Client: The target is a putative gamma-glutamylcyclotransferase from Nocardia: MQDYGATPAAGDAEVNEPGDEPRAAFPRAVAAGDALFAYGTLQFAPVLAALLGRAPRLRLGVARDWRVAALPGRRYPGLVPAAGRIAAGFVLGGLTRAEWEILDRFEDAEYDLRPIRVVLAPDGDEADPGETRAILSYVWTAEVTAADWLPETFAREELTAYVDRCERWRENGMPSEGW

The starting antibody Fv, numbered sequentially along each chain, is: VH: QVQLPESGPRLVKPSETLSLTCSVSGESISNSDLSWTWIRQHPGKGLEWIGNIDYEGSTYYSPSLKTRLTISIDTSKNQFYLRLNSATAADTAVYYCARAFIMILSEDGSYQIMYVWGQGTTVTVSS VL: DIVMTQSPLSLPVTPGEPASISCRSSQSLLSSNGKNFLDWYLQKPGQSPQLLIYLAGLQFSGVPDRFSGSGSGTYFTLKISRVEAEDVGVYYCMQSRQEPHTFGQGTKVEIK

Computed backbone of the complex, before any changes:
């Protein structure tokens, strides 16, 4: 769902899902207030405002032993394990359950939402600085390219159009395919 | 709660060495994610970055002070130090220590956030 | 050395009014990772400086939402949407793109 220019994934699930074998429960339930590590398009305030109607406060974070990979045929990236590499991004806190549902519906089916270890920028003088915390992130589960995805390049070349598509997606009732 | 009290002589004679100690409490100075910074503020003027030191003892110094400046660390006392040789009246200032958090944002990019500051100590250089 | 130039140097305000402070750098503060290494500090009367904004636009812990930072490259702005009496003091921008780290001259915000 992160790719406005990509063909919808094969096997779209809109067709008669109650008649099929029940899918396993949706990814582990998130609680209101759970945080997200955003390493890709969700790190941009205009994208968040388009999807959520507000831009949550951002906090700098890095995930060691991960990289933000460019994806074949997609304009958005994937987070994959990579020993010795660094994925920088922002942590979004204070997401409501409704906001989590919007993001989960928005994200490509090839993402797996799971906790990863994130080093957070300090949040006051009483916290142990540099604590690594388990923060939820959309980990990519399919093929990647050898190239890194660069947020500056995306911001310069893609961001305006991407925001427009996010706004359209919301206006059109958050369709599960046909972006 | 991290505290960073600065201490040392408040009066230094010209040509003598200005020596200050920053004592770190509530946190270990040997944390590899941190660097320790000295900043000063001349009377009625703005802030001037002096230099820093990390847990391994690697230092960066302001070029204008580099030939007279030593910053050092003592992990056993949980302290770091400023030593400025050949003091002149121009070194009269409030001296601050600060804790900076180091975030490595890419293989080639490192960023430092000075998020905890000491209370400052006034040093006067005069006869 | 990267020279940081703030404007204005003195900013008298009435409580409830907006305030805006600009900061210009002699070289780009944009790093190869796409982040601007520009921070804002407030030094309230008789106090040590405190961090307000880091990476040009991220609010540090406990900073009220009325403070916002923006800009990229060589030009940056700190805005206070409605000044309160507790906001008086001297505001400094600082770059950490290269050593030595350097501050702007400071902008004194005070009540008229």
């Amino acid at each position: 769902m992160q790719d406005y220019g990509a063909t919808p994934a094969a096997g779209d699930a809109e067709v008669n899902e109650p008649g099929d074998e029940p899918r396993a429960a949706f990814p582990r339930a998130v609680a209101a207030g759970d945080a997200l590590f955003a390493y890709g398009t969700l790190q941009f305030a205009p994208v968040l405002a388009a999807l959520l109607g507000r831009a949550p406060r951002l906090r700098l974070g890095v995930a060691r032993d991960w990289r933000v990979a460019a994806l074949p045929g997609r304009r958005y990236p994937g987070l994959v394990p990579a020993a010795g590499r660094i994925a920088a991004g922002f942590v979004l806190g204070g997401l409501t359950r409704a906001e989590w549902e919007i993001l989960d519906r928005f994200e490509d089916a090839e993402y797996d939402l799971r906790p990863i270890r994130v080093v957070l920028a300090p949040d006051g003088d009483e916290a142990d600085p540099g604590e690594t915390r388990a923060i939820l992130s959309y980990v990519w589960t399919a093929e990647v390219t050898a190239a890194d995805w660069l947020p500056e390049t995306f911001a310069r070349e893609e961001l305006t159009a991407y925001v427009d598509r996010c706004e359209r997606w919301r206006e059109n009732g958050m369709p599960s395919e046909g972006w | 709660q991290v505290q960073l009290p600065e201490s040392g002589p408040r009066l230094v004679k010209p040509s003598e060495t200005l020596s200050l100690t920053c004592s770190v409490s509530g946190e270990s100075i040997s944390n590899s994610d941190l660097s320790w910074t000295w900043i000063r503020q001349h009377p009625g003027k703005g802030l001037e970055w002096i230099g820093n030191i990390d847990y391994e003892g690697s230092t960066y110094y302001s070029p204008s002070l580099k030939t007279r400046l030593t910053i050092s660390i003592d992990t056993s006392k949980n302290q770091f130090y400023l030593r400025l040789n050949s003091a002149t009246a121009a070194d009269t200032a409030v001296y601050y220590c600060a804790r900076a958090f180091i975030m490595i944002l890419s293989e080639d990019g490192s960023y430092q956030i000075m998020y905890v500051w000491g209370q400052g100590t006034t040093v006067t250089v005069s006869s | 050395d990267i020279v940081m130039t703030q404007s204005p140097l003195s900013l008298p305000v009435t409580p409830g009014e907006p305030a805006s402070i600009s900061c210009r750098s002699s070289q780009s503060l944009l790093s190869s990772n796409g982040k601007n290494f520009l921070d804002w500090y407030l030094q309230k009367p008789g106090q040590s400086p405190q961090l307000l904004i880091y990476l040009a636009g991220l609010q540090f812990s406990g900073v009220p939402d009325r403070f916002s930072g923006s800009g990229s490259g060589t030009y940056f702005t700190l805005k206070i949407s409605r000044v309160e009496a507790e906001d008086v003091g001297v505001y400094y921008c600082m770059q950490s793109r290269q050593e030595p780290h350097t501050f702007g001259q400071g902008t004194k915000v005070e009540i008229k």

Consultant: All structures and effects here are computed from models of the binding interface, not measured.

Client: Briefly, what does G to L at light-chain position 34 do to binding?

Consultant: Little, by prediction, so the starting design remains the incumbent. The CDR-L1 glycine only grazes target E152, while leucine packs against P151 and E152. Heavy-chain E107 loses its packing on target R85, and light-chain S61 its hydrogen bond to the backbone of target D123, perhaps cancelling the gain.

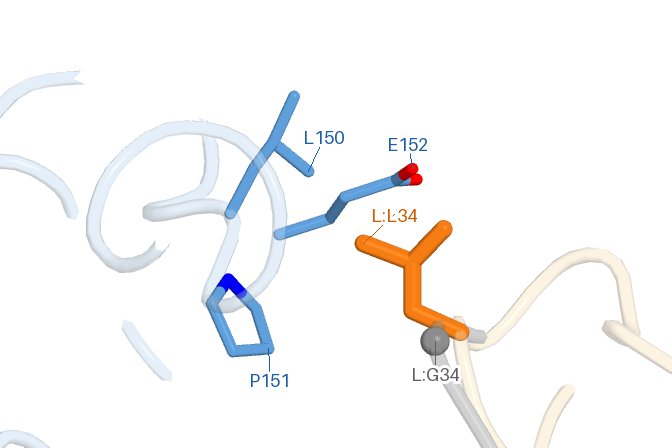
G to L at light-chain position 34 near target L150, P151 and E152, with the old side chain gray, the new one orange and target residues blue. The close-ups each come from a single predicted structure, whose polar contacts are dashed; the description keeps to bonds found in a majority of the models.

Client: Tell me plainly whether L to P at heavy-chain position 34 helps or harms.

Consultant: It harms predicted binding badly. This CDR-H1 leucine rests against target P129, and with proline the model cannot place the antibody reliably. Lost nonpolar contact or a constrained backbone could be responsible.

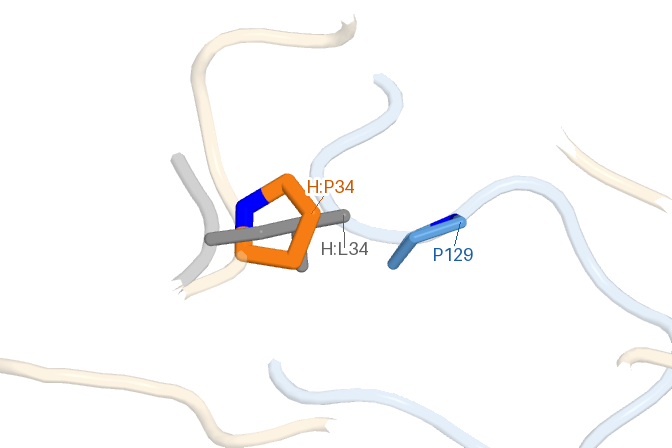
L to P at heavy-chain position 34 near target P129, with the variant overlaid on the incumbent's pose.

Client: What does Y to G at heavy-chain position 115 do to affinity?

Consultant: It leaves predicted affinity about the same, and is not kept. The CDR-H3 tyrosine packs on target P122, whereas glycine makes no lasting contact. Compensation may come from heavy-chain E27 and R99, which gain hydrogen bonds to the target backbone at D128 and E126, respectively.

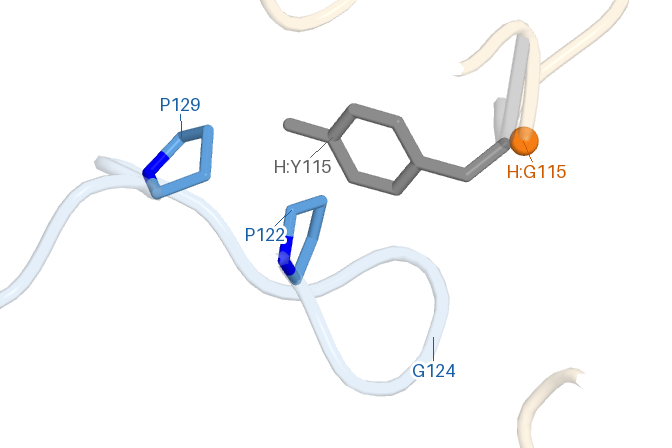
Y to G at heavy-chain position 115, with target P122, G124 and P129.

Client: And L to G at heavy-chain position 34?

Consultant: It greatly impairs predicted binding. Glycine gives up the contact with target P129, and light-chain L30 newly touching target E152 does not make up for it. Since rigid proline and flexible glycine both fare poorly, I infer that the leucine side chain matters, for packing or for supporting its loop.

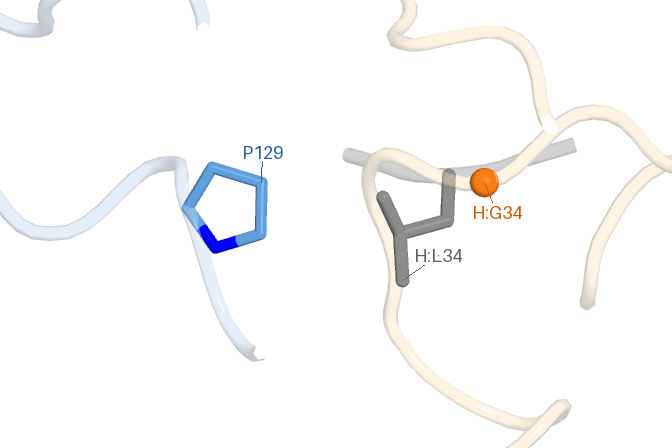
L to G at heavy-chain position 34, beside target P129.

Client: Do F to L at heavy-chain position 101 and I to K at heavy-chain position 113 together help or harm?

Consultant: They do severe harm in the prediction, leaving no trustworthy pose. In the incumbent's CDR-H3, F101 lies across target A121, P122, P129 and G130, while I113 skims A121 and P122. Losing a broad ring or adding charge beside this nonpolar patch could each be costly, and this variant cannot separate them.

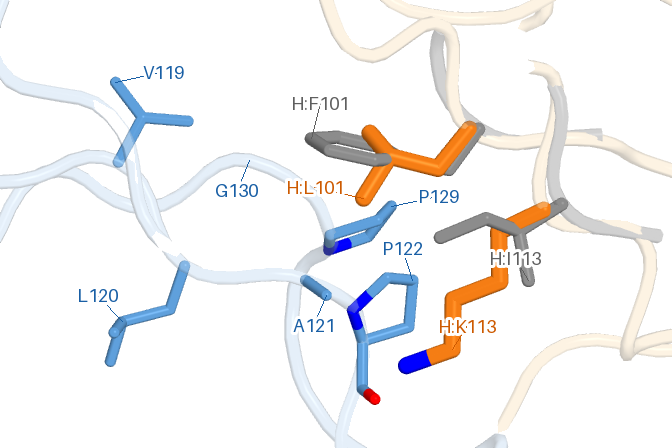
F to L at heavy-chain position 101 and I to K at 113, overlaid on the incumbent's pose, with target V119 to P122, P129 and G130.

Client: What happens to affinity with L to Y at heavy-chain position 105?

Consultant: Predicted affinity falls sharply. The CDR-H3 leucine packs against target L60, and the tyrosine variant finds no convincing pose. A larger ring with a polar tip may not fit there.

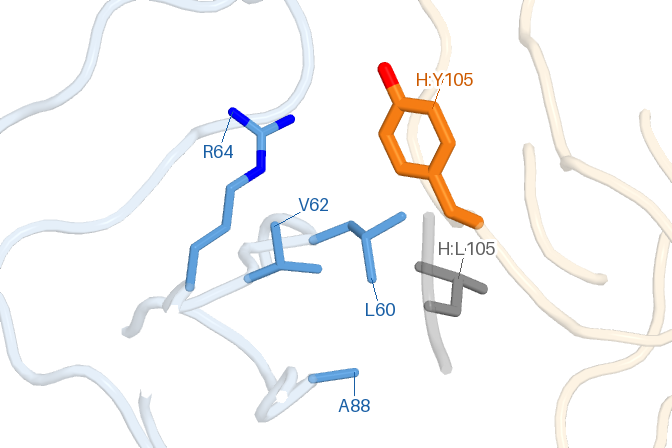
L to Y at heavy-chain position 105, overlaid on the incumbent's pose, with target L60, V62, R64 and A88.

Client: In short, L to M at light-chain position 58?

Consultant: It weakens predicted binding. This CDR-L2 leucine touches target L58, L60 and F90. Methionine keeps target L58 and F90 but loses L60, so its longer chain may sit awkwardly against this strand surface.

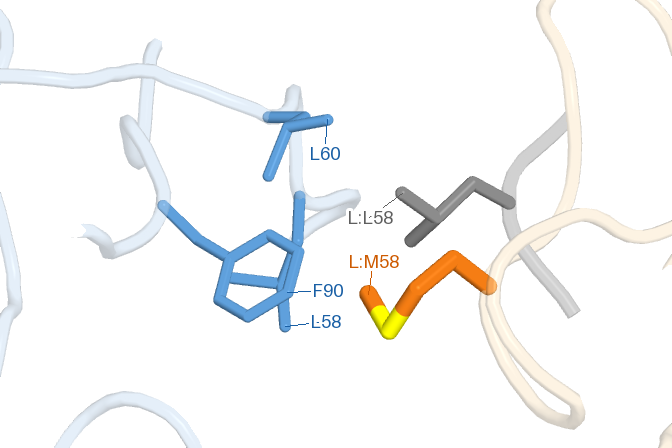
L to M at light-chain position 58, with target L58, L60 and F90.

Client: Is Y to I at heavy-chain position 115, with S to N at light-chain position 61, a help or a harm?

Consultant: A harm, the models say. Isoleucine still packs on target P122, as tyrosine does. Asparagine still touches target D123 but lacks serine's hydrogen bonds to its side chain and backbone, and light-chain V63 loses its backbone hydrogen bond to target R57. Those losses are a plausible cause, though neither substitution appears alone.

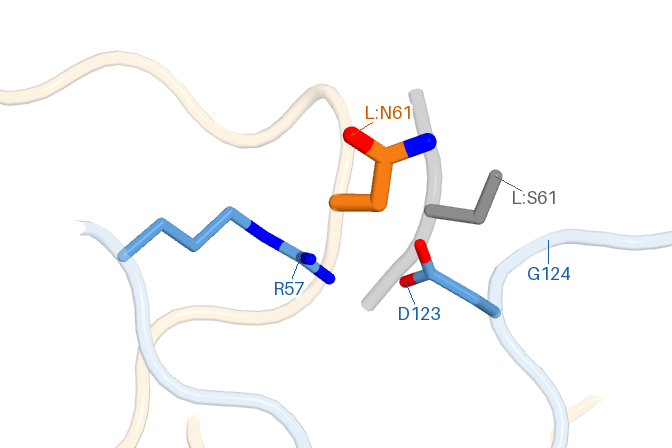
S to N at light-chain position 61, with target R57, D123 and G124.

Client: How does Y to F at heavy-chain position 111 affect affinity?

Consultant: It reduces predicted affinity. Both rings pack on target L60 from CDR-H3, but light-chain Y54 loses its hydrogen bond to that residue's backbone, and light-chain L58 its contact with target L58. The hydroxyl may help position neighbouring binder residues.

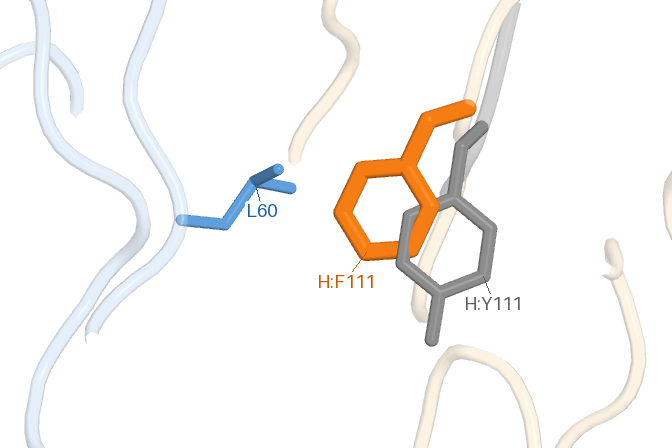
Y to F at heavy-chain position 111, beside target L60.

Client: Briefly, S to I at light-chain position 32?

Consultant: It improves predicted binding, and this variant becomes the incumbent. Neither residue holds a steady contact with the target from this CDR-L1 position, so direct contacts do not explain it. The effect may be indirect: light-chain L30 gains packing on target E152 and light-chain L58 on target R59, while heavy-chain M103 loses target G61.

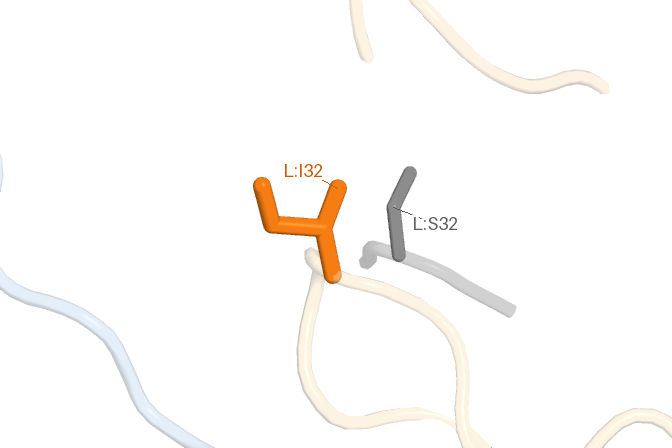
S to I at light-chain position 32, with no target residue near enough to draw.

Client: Tell me whether R to S at heavy-chain position 99, plus N to S at light-chain position 33, helps or harms.

Consultant: The pair harms predicted binding greatly. The CDR-H3 arginine brushes target D125 and A127, and serine has no stable contact. At light-chain position 33, both residues just graze target P151. Such light contacts hardly explain the drop. Losing positive charge near an acidic loop might contribute, but neither substitution is isolated.

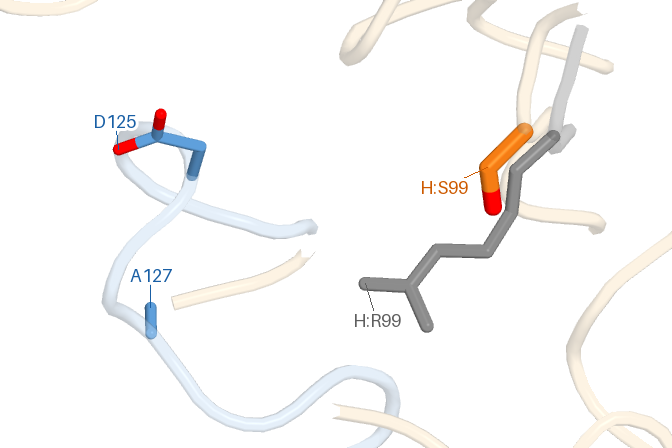
R to S at heavy-chain position 99, with target D125 and A127.

Client: What do I to E at heavy-chain position 104 and G to A at light-chain position 34 do to affinity?

Consultant: They raise predicted affinity, and both join I32 in the incumbent. Glutamate keeps isoleucine's packing on target I86 and brings negative charge near target R64. Alanine settles against target F44 and P151, where glycine only skirts P151 and E152. Heavy-chain M103 also regains target G61. Either substitution, or both, could account for the gain.

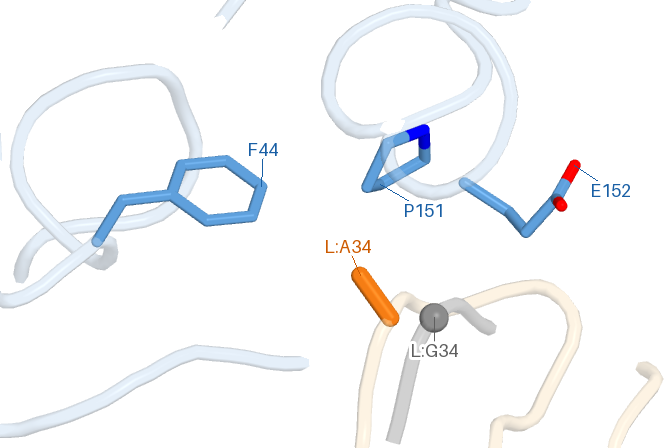
G to A at light-chain position 34, with target F44, P151 and E152.

Client: And the effect on binding of L to A at light-chain position 58?

Consultant: A predicted improvement, so alanine enters the incumbent. Leucine contacts target L58, R59, L60 and F90, and alanine keeps only L58. However, light-chain Y54 gains packing on target L60, and light-chain L55 on target F90. Taken with the methionine result, this suggests that a small side chain lets its neighbours fit better.

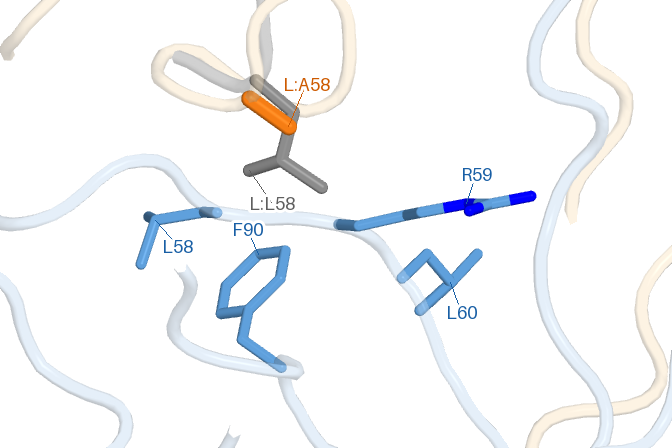
L to A at light-chain position 58, with target L58, R59, L60 and F90.

Client: Plainly, do I to N at light-chain position 32 and A to L at light-chain position 58 help or harm?

Consultant: They harm predicted binding, so the incumbent stands. At position 32, both residues only brush target P151 and E152. Leucine recovers target R59, L60 and F90, but light-chain Y54 loses target A121, and heavy-chain E104 loses the salt bridge to target R64 that it makes in the incumbent. This fits the preference for alanine, though asparagine may share the blame.

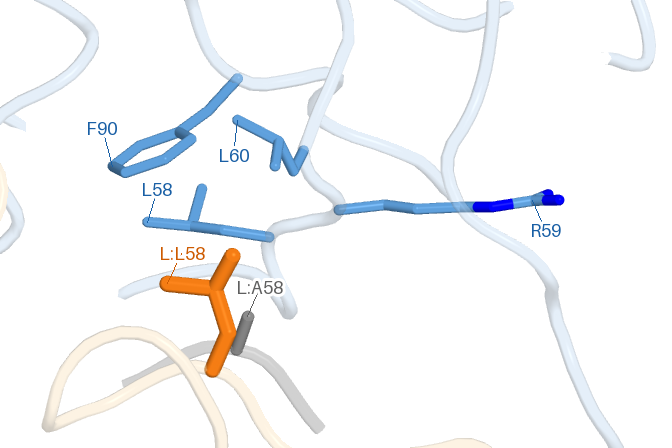
A to L at light-chain position 58, with target L58, R59, L60 and F90.

Client: Which design comes out best?

Consultant: The one with I to E at heavy-chain position 104 and, in the light chain, S to I at 32, G to A at 34 and L to A at 58. It is predicted to bind far better than the start, with a confidently modelled interface: VH: QVQLPESGPRLVKPSETLSLTCSVSGESISNSDLSWTWIRQHPGKGLEWIGNIDYEGSTYYSPSLKTRLTISIDTSKNQFYLRLNSATAADTAVYYCARAFIMELSEDGSYQIMYVWGQGTTVTVSS VL: DIVMTQSPLSLPVTPGEPASISCRSSQSLLSINAKNFLDWYLQKPGQSPQLLIYLAGAQFSGVPDRFSGSGSGTYFTLKISRVEAEDVGVYYCMQSRQEPHTFGQGTKVEIK

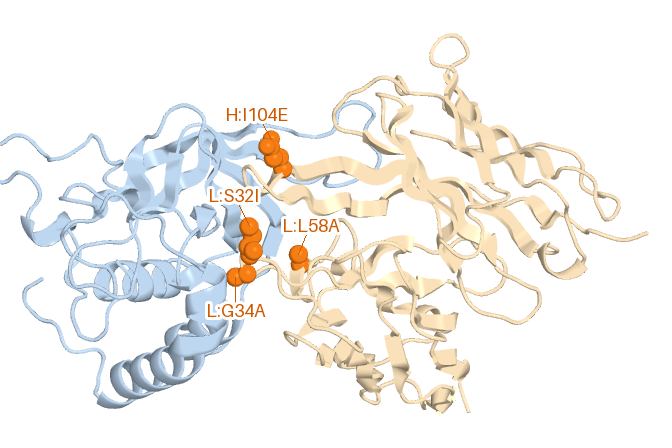
The final complex, with the target pale blue, the binder pale orange and side chains that differ from the start as orange spheres.

Client: What does this target want from a binder?

Consultant: The predictions favor nonpolar packing around target L60, from heavy-chain M103, L105 and Y111 and light-chain Y54 and L55. Target P122 and P129 meet the ring of heavy-chain F101. Around this core, acidic heavy-chain E104 and E107 pair with target R64 and R85, and light-chain S61 hydrogen-bonds to target D123.

They also favor keeping leucine at heavy-chain position 34 and, in the light chain, isoleucine at 32 and small alanine at 58. Alanine at light-chain 34 and glutamate at heavy-chain 104 are supported only as a pair.

Avoid proline or glycine at heavy-chain 34, tyrosine at heavy-chain 105, removing the hydroxyl of heavy-chain Y111, and bulk at light-chain 58. Be cautious with heavy-chain R99, F101 and I113 and light-chain N33 and S61, whose substitutions fare worse in combinations that leave the cause unresolved.